Side-chain preferences of a minibinder against a plasmid maintenance system killer protein

The target was a plasmid maintenance system killer protein from Coriobacteriia, or possibly one domain of it, with the sequence: MDIEYANNAMKKVLEDPRLIARKHGDIAKTLTRRMSDLRVASNLSEITHLPPPRRHKLTGNLEGCWGIDVSRNKRLVIRPIGDYDQEDLSTITAIRIEDITDYHER

The starting design was an 86-residue minibinder with the sequence: MSREELLKRLADVLRRVNGDFRDDYADEFVGLFYEALGPEVGNFGSPRTRAVAVRFFKEQNPAVEATDEMVDEFLDIMRRIYELDQ

Here is the predicted structure of the unmutated complex.
Amino acid sequence: MDIEYANNAMKKVLEDPRLIARKHGDIAKTLTRRMSDLRVASNLSEITHLPPPRRHKLTGNLEGCWGIDVSRNKRLVIRPIGDYDQEDLSTITAIRIEDITDYHER
Amino acid sequence: MSREELLKRLADVLRRVNGDFRDDYADEFVGLFYEALGPEVGNFGSPRTRAVAVRFFKEQNPAVEATDEMVDEFLDIMRRIYELDQ
Repeated sequence: MDIEYANNAMKKVLEDPRLIARKHGDIAKTLTRRMSDLRVASNLSEITHLPPPRRHKLTGNLEGCWGIDVSRNKRLVIRPIGDYDQEDLSTITAIRIEDITDYHER
Repeated sequence: MSREELLKRLADVLRRVNGDFRDDYADEFVGLFYEALGPEVGNFGSPRTRAVAVRFFKEQNPAVEATDEMVDEFLDIMRRIYELDQ
């Protein structure tokens, strides 16, 4: 998919496996794998809802975003961009990485 | 065999396809598989149930083709967990 980033610092880190390793140590392998999967995927439907990576729709102040697990308690927050049908994930071919955030499963 | 032991064996099977698979994913994976079967849940020998299993393996790693032996082991584990949960 086409990937944008919330800011240049995030872009620099997430596009470079060496920087991922330095900045994200404990999740670096998985995060590198997730970024590769997102780049290779033609559209969002190719990222499975199965764990892993448990692609899941977000709610509340993150409505319109999707979560992609990178660890037990951390996820990528991504937002579809461009022209797409919200009801058809195969139409989502471009995304913006909004954040890497902590969360707790309930 | 305990449910915990069966979940660990399930994780071992799936890790052969996707090295990122962790033991603590196994219980959620079981629930998602049963949900996908819908009315077919409990019929682990049917061609439709097998097709769902093959699809789930492909979703874990499209580059790896699950063998009949892996799918058979997966379905046997799923059947055993289902029977314990009854």

The site on the target comprised the helical residues Thr30, Arg33 and Arg34, the strand residues Asp69 and Ser71, and the loop residues Thr48, His49, Leu50, Pro51, Pro52, Arg54 and Arg72. It thus combined a short nonpolar stretch with several positive charges. All structures and changes in binding were computed, with none measured in the laboratory. Each round applied mutations to the best design so far and compared the resulting binder with it.

Round 1 introduced N18E+R22D, and predicted affinity was lower than for the starting design. Both mutations made a binder loop more acidic, which might seem to suit an arginine-rich site. However, neither design could be placed reliably on the target, so no contacts were available to explain the result.

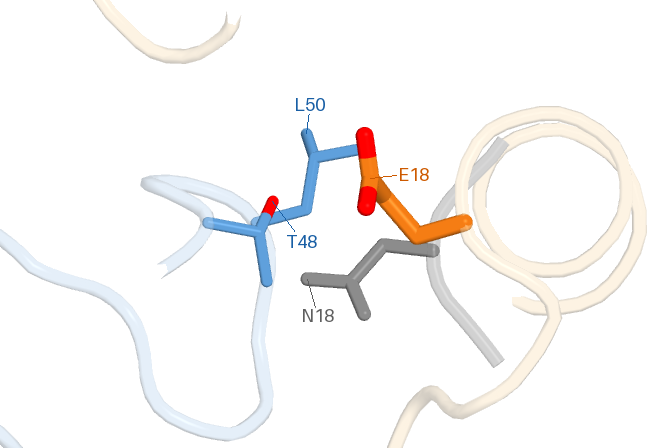
N18E is shown with target Thr48 and Leu50, the old binder laid onto the new pose, with the old side chain gray, the new one orange and target residues blue. The close-ups each come from a single predicted structure, whose polar contacts are dashed; the text follows the consensus of the predictions, so the two can differ.

In round 2, N18M+F56V was disfavored by the calculation. A polar amide in the binder loop became a nonpolar methionine, and an aromatic ring in helix 3 became a small branched side chain. The binding mode remained uncertain, and the starting design was retained.

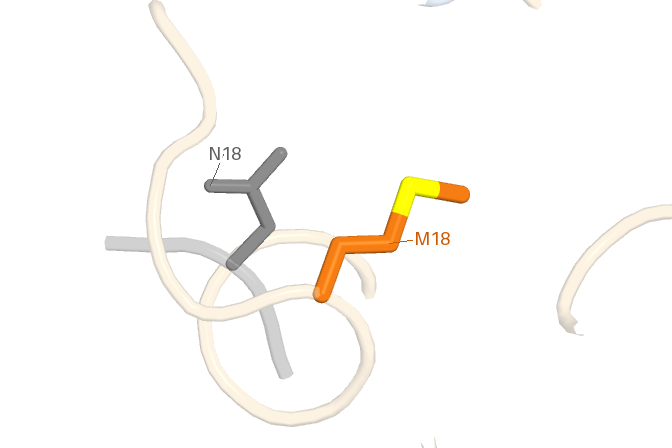
N18M is shown with the old binder laid onto the new pose and no target residue close enough to draw.

Round 3 tested D20E+G31P, which raised predicted affinity and was carried forward. The binder now adopted a defined pose, with its loop residue Glu20 lying against target Arg33 and forming salt bridges to both Arg33 and Arg34. Binder Pro31, in helix 2, made no consistent contact with the target. The charge pairing offered a plausible explanation, although an indirect effect of the proline on the binder's shape could not be excluded.

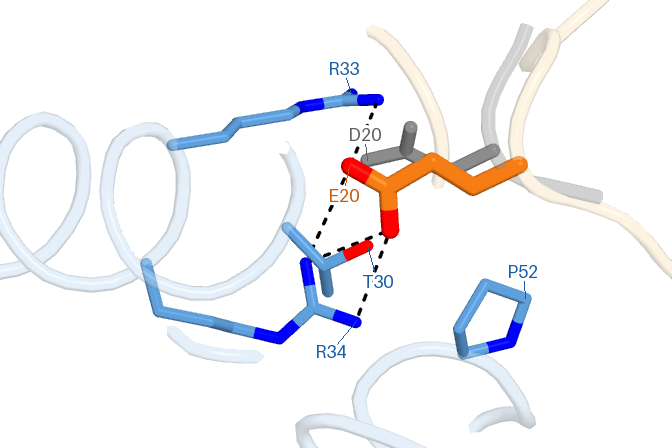
D20E is shown with target Thr30, Arg33, Arg34 and Pro52.

In round 4, E20D+Q60M was far superior by the score and became the best design so far. The binder's shorter Asp20 gave up target Arg33 but kept the salt bridge to Arg34, rested against Thr30 and Pro52, and hydrogen-bonded to Thr30. In binder helix 3, Gln60 had formed a hydrogen bond to the backbone of target Pro52, whereas Met60 lay against target Leu50, a suitable partner for a flexible nonpolar chain. Elsewhere, binder Tyr25 gained a hydrogen bond to target Asp69, and binder Asn18 exchanged its hydrogen bond to target Arg33 for contact with Pro52. The gain could not be assigned to either mutation alone.

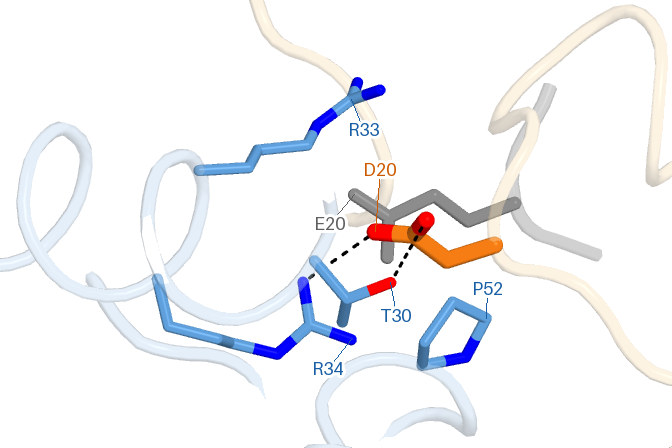
E20D appears beside target Thr30, Arg33, Arg34 and Pro52.

Round 5, D27E+D76E, left predicted affinity essentially unchanged. These positions, in binder helices 2 and 4, had no lasting contact with the target before or after mutation. Lengthening two acids while preserving their charge evidently mattered little there, and the round 4 design was kept.

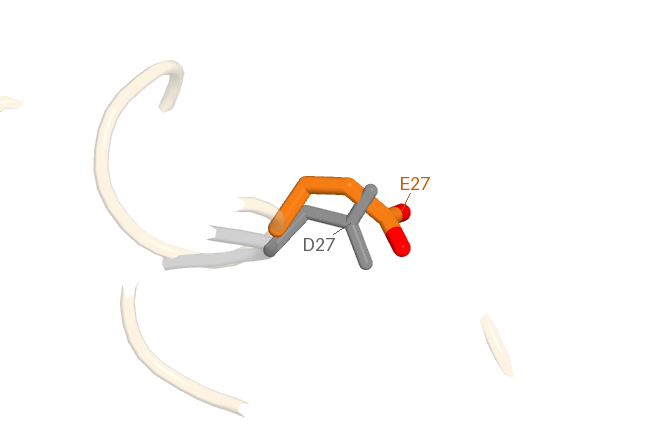
D27E is shown with no target residue near enough to draw.

D24Q+E28D, in round 6, was expected to hurt binding greatly. In binder helix 2, Asp24 had formed a salt bridge with target Arg72, while Glu28 had paired with target Arg54 and leaned on Pro51. The variant had no dependable pose. Glutamine removed one charge and aspartate shortened the reach of the other, so either ion pair may have suffered.

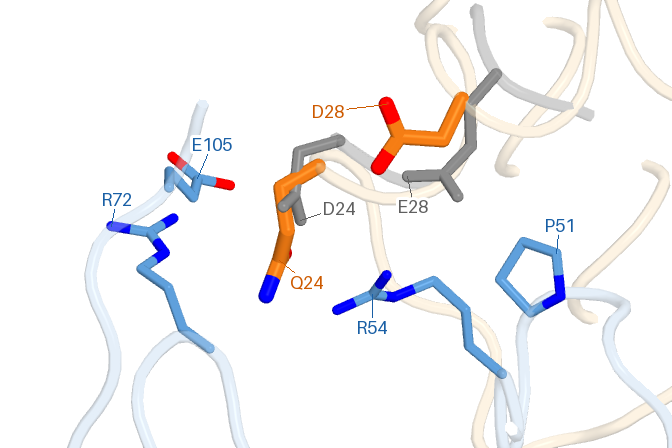
D24Q+E28D is shown with target Pro51, Arg54, Arg72 and Glu105.

Round 7 combined D24L+F56V and gave much lower predicted affinity, with no reliable placement of the binder. Leucine could not reproduce the salt bridge from binder Asp24 to target Arg72, and valine offered less surface than binder Phe56 had presented to target Leu50. Both variants containing F56V had fared poorly, but each also carried a second mutation.

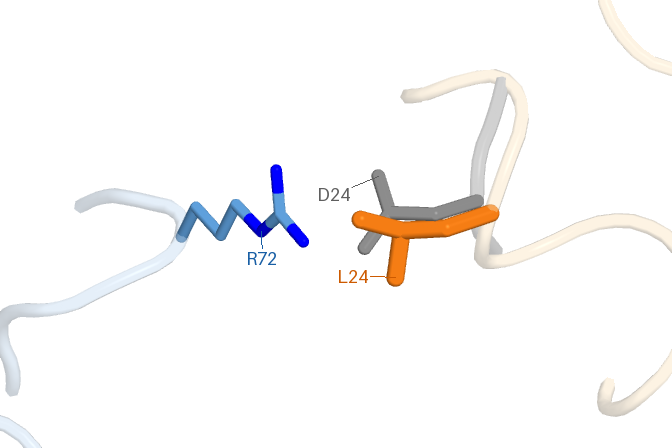
D24L appears with target Arg72.

In round 8, R22D+E28Y was strongly disfavored by the calculation. Binder Arg22 had lain alongside target Arg72, where an acid might appear the better partner. Tyrosine at binder position 28, however, lacked the charge that had paired with target Arg54. The pose became uncertain, leaving the separate effects unresolved.

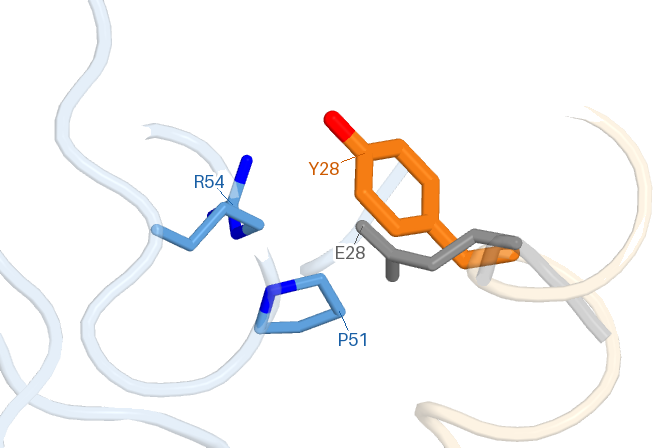
E28Y is shown with target Pro51 and Arg54.

Round 9 introduced V13F+P39D, which was far inferior by the score. Neither binder position, one in helix 1 and the other in a loop, consistently touched the target in either design, so the contacts did not explain the loss. A bulkier side chain or the removal of a rigid proline may have disturbed the binder's own fold.

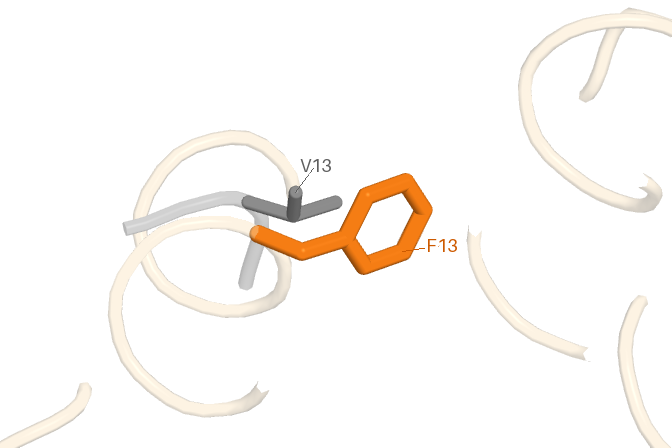
V13F is shown without target residues, as none lay close enough.

With E28V+E59S in round 10, predicted affinity was much lower. Binder Val28 still met target Pro51 but could not form the salt bridge to Arg54. In binder helix 3, Glu59 had hydrogen-bonded to target Thr48 and lain against Thr48 and Leu50, whereas Ser59 only grazed them. Both glutamates had supplied a polar tip and a carbon stem for packing, a combination that the shorter replacements apparently could not match.

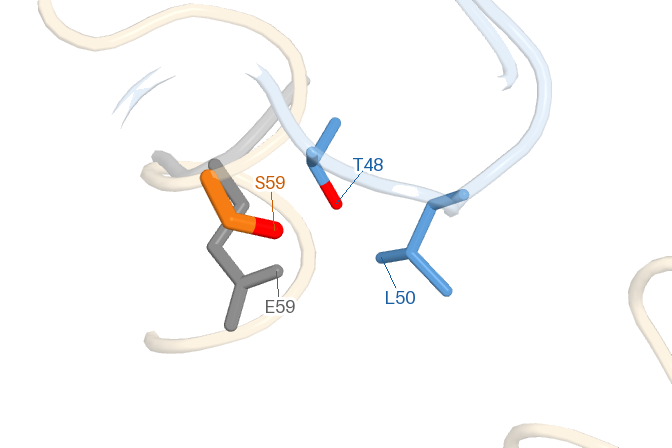
E59S appears beside target Thr48 and Leu50.

Round 11 tested Y25F+F29L, a pair expected to hurt binding severely. In binder helix 2, Tyr25 had covered target Pro51 and Pro52 and hydrogen-bonded to Asp69, while binder Phe29 had also met Pro51. The variant could not be positioned with confidence. Aromatic rings pack well against proline, and these seemingly conservative mutations removed one ring and the hydroxyl of the other, either of which could have mattered.

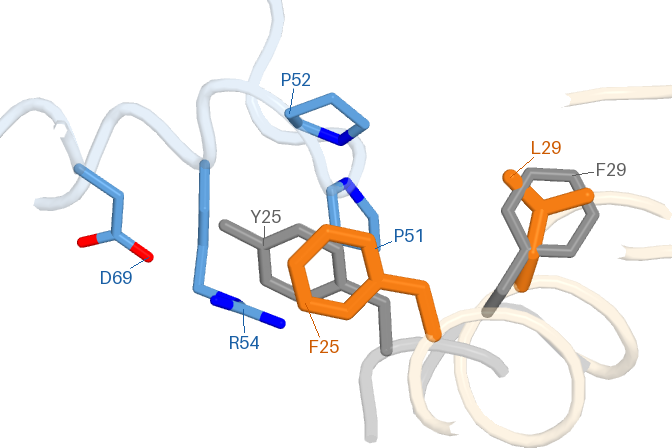
Y25F+F29L is shown with target Pro51, Pro52, Arg54 and Asp69.

In round 12, F29W+F56R was far inferior by the score. Binder Trp29 kept the contact with target Pro51, added a hydrogen bond to its backbone and reached Leu50, while binder Arg56 still touched Leu50 as the phenylalanine had. The contacts alone therefore did not account for the outcome. Placing a charge against a nonpolar side chain, or crowding the interface with tryptophan, may have cost more than the new interactions returned.

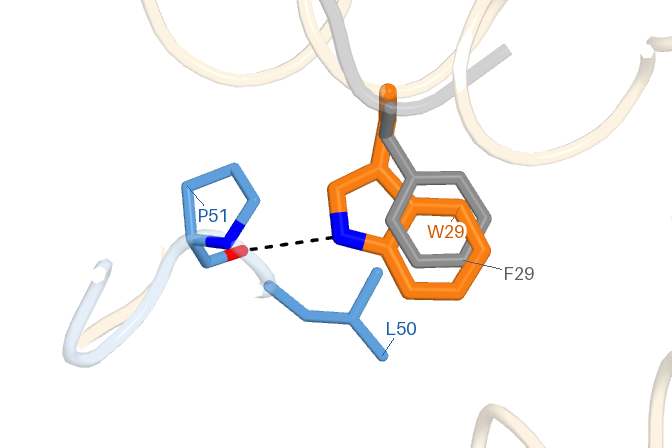
F29W is shown with target Leu50 and Pro51.

D20H+R22M followed in round 13 and lowered predicted affinity sharply. The binder loop had engaged target Thr30, Arg34 and Pro52 through Asp20, and target Arg72 through Arg22, but the variant had no well-defined pose. Histidine lacks the negative charge needed to pair with Arg34, a likely source of the loss, though the methionine may have contributed.

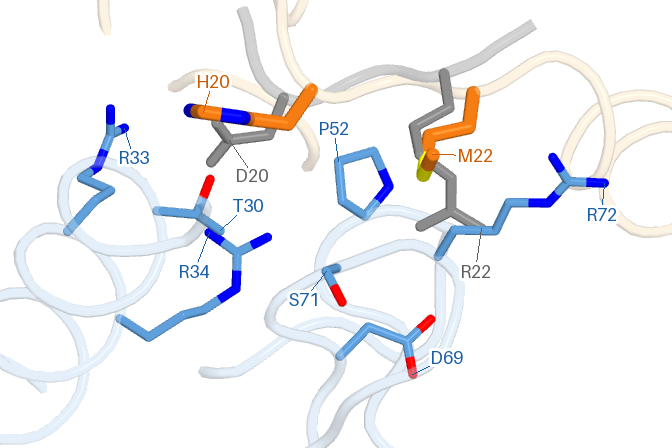
D20H+R22M appears with target Thr30, Arg33, Arg34, Pro52, Asp69, Ser71 and Arg72.

Round 14, E28I+E59H, was heavily disfavored by the calculation. Binder Ile28 lay against target Pro51 and Arg54 without the former salt bridge, and binder His59 lost the hydrogen bond to target Thr48, scarcely reaching it or Leu50. A new contact between binder Leu32 and target His49 did not compensate. As in round 10, nonpolar contact seemed a poor substitute for the polar interactions of the two glutamates.

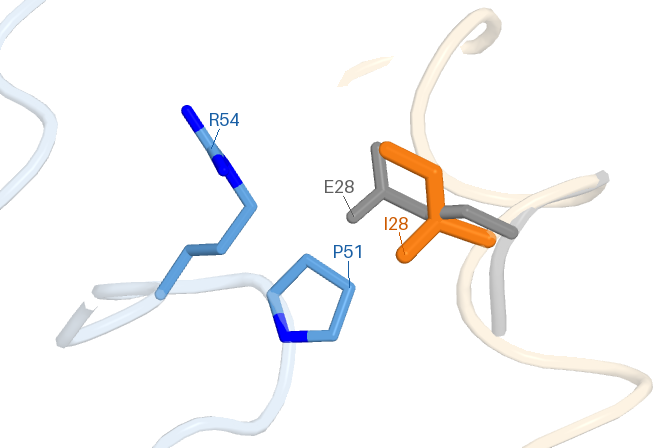
E28I is shown beside target Pro51 and Arg54.

In round 15, D20Y+E28W gave far lower predicted affinity. The binder acids that had paired with target Arg34 and Arg54 both became large, neutral aromatics, and no trustworthy pose emerged. Lost charge complementarity and excess bulk were both plausible causes.

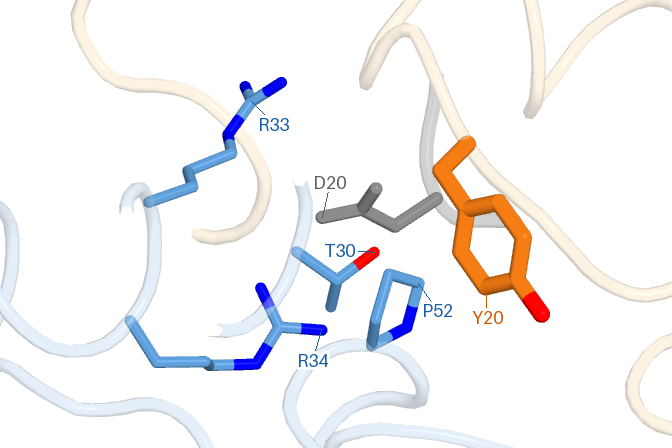
D20Y is shown with target Thr30, Arg33, Arg34 and Pro52, the variant laid onto the earlier design's pose.

Round 16 introduced L32Y+M60Q, which was expected to hurt binding substantially. Binder Leu32 and Met60, from helices 2 and 3, had both rested on target Leu50, whereas the variant's placement was uncertain. A larger tyrosine and a more polar glutamine may have fitted this nonpolar patch poorly. That reading agreed with round 4, although neither round isolated position 60.

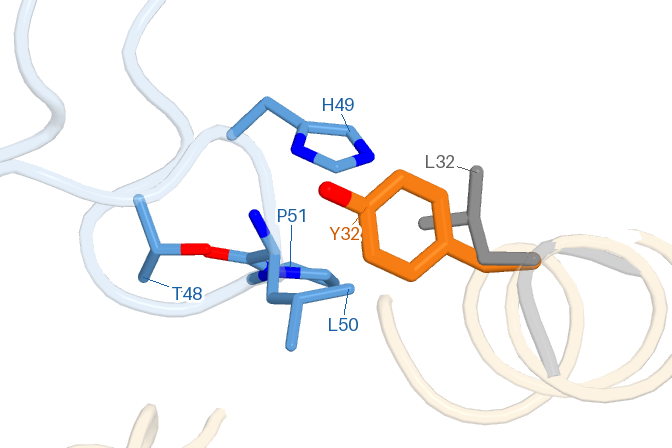
L32Y is shown with target Thr48, His49, Leu50 and Pro51, the variant superimposed on the earlier design's pose.

E28K+E59K, in round 17, was markedly inferior by the score, a large loss. Binder Lys28 put a positive charge near target Arg54, turning a salt bridge into a probable repulsion. Binder Lys59 remained against target Thr48 and Leu50 but lost the hydrogen bond to Thr48, suggesting that a long side chain could preserve the packing without reproducing the polar interaction.

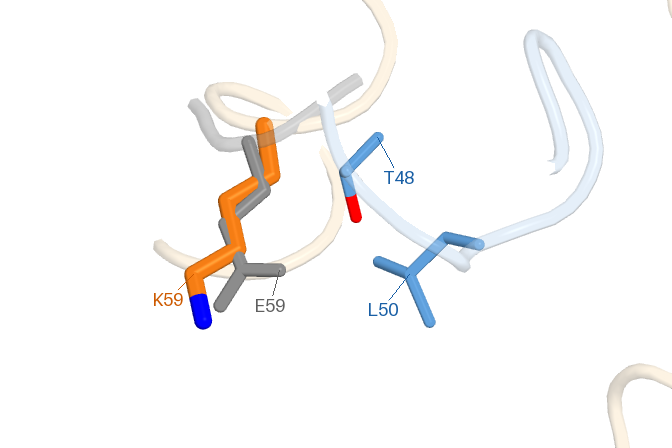
E59K appears with target Thr48 and Leu50.

In round 18, D20E+F56K was strongly disfavored by the calculation. Binder Glu20 lost the hydrogen bond to target Thr30 but still touched Thr30 and Pro52, and formed salt bridges to both Arg33 and Arg34. Binder Lys56 stayed against target Leu50, and binder Leu32 gained contact with target His49. As in round 12, a charge beside Leu50 may have been costly, though its effect was not isolated. The round 4 design remained the best design so far.

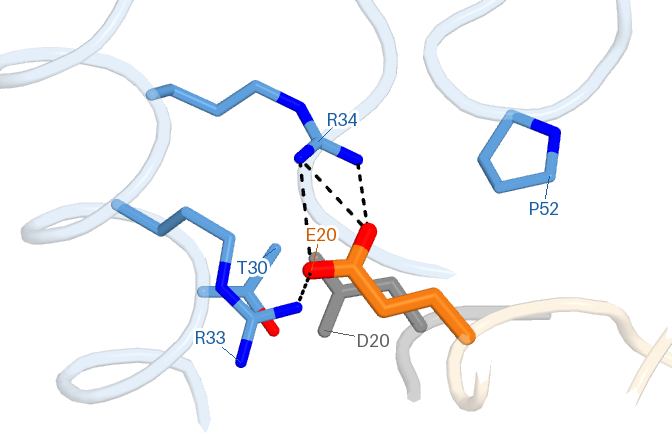
D20E is shown alongside target Thr30, Arg33, Arg34 and Pro52.

Round 19 tested N18S+P31G, which gave higher predicted affinity and was adopted. Where binder Asn18 had touched target Pro52, the smaller Ser18 hydrogen-bonded to target Arg33. Binder Gly31, like the proline before it, had no stable target contact. Binder Leu32 now reached target Pro51, and the backbone of binder Met60 gained a hydrogen bond to Arg33. Against these gains, binder Asp20 lost its hydrogen bond to target Thr30, and binder Arg22 approached the like charge of target Arg54. The serine's hydrogen bond, a relaxation of helix 2 without proline, or both may have been responsible.

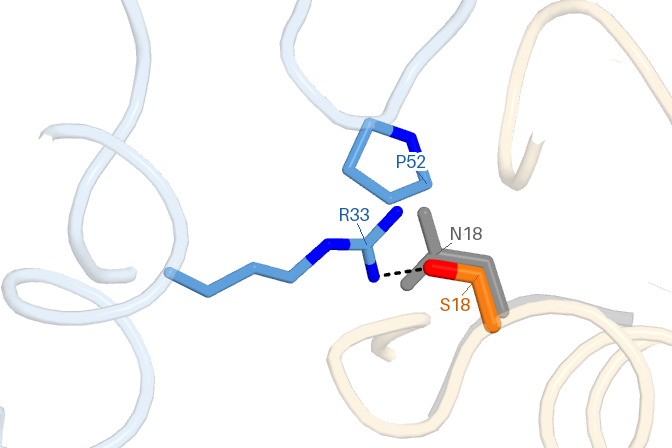
N18S is shown with target Arg33 and Pro52.

The round 19 design was the best overall, with the sequence: MSREELLKRLADVLRRVSGDFRDDYADEFVGLFYEALGPEVGNFGSPRTRAVAVRFFKEMNPAVEATDEMVDEFLDIMRRIYELDQ

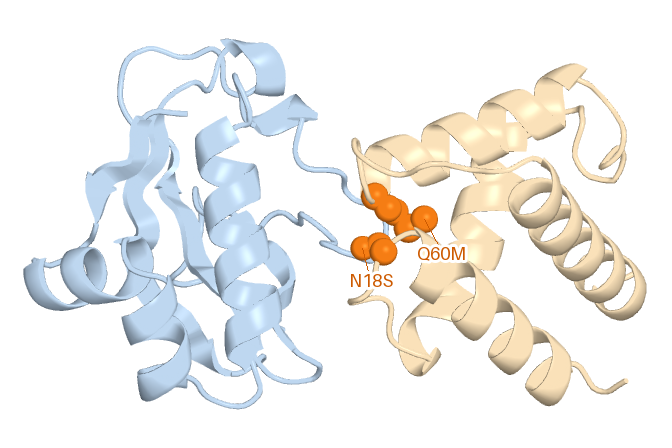
The whole final complex is shown with the target pale blue, the binder pale orange and the side chains that differ from the start as orange spheres.

This design had a confidently modelled interface and far higher predicted affinity than the start. Because positions 20 and 31 had returned to their original residues, it differed only by N18S+Q60M.

Taken together, the predictions favored a binder that covered the target's Leu50, Pro51 and Pro52 with aromatic and nonpolar side chains. Binder Phe21, Tyr25 and Phe29 lay against the proline pair, while binder Leu32, Phe56 and Met60 gathered around the leucine. Beside this patch, they favored acids facing arginines, with binder Asp20 at target Arg33 and Arg34, and binder Glu28 at target Arg54. Hydrogen bonds joined the binder's Ser18 hydroxyl to target Arg33, its Tyr25 hydroxyl to Asp69, its Glu59 to Thr48 and its Arg22 to the backbone of Ser71.

The predictions disfavored variants that removed or reversed the charge at binder positions 20, 24, 28 or 59, placed a small or charged residue at position 56, or altered the aromatic pair at positions 25 and 29. Since mutations were always made in pairs, these preferences remained inferences, best supported at repeatedly varied positions such as 28 and 56. Additional contacts did not ensure higher predicted affinity, and positions away from the interface were not always safe to change. The favored pattern was a well-fitted nonpolar centre bordered by acids able to reach the target's arginines.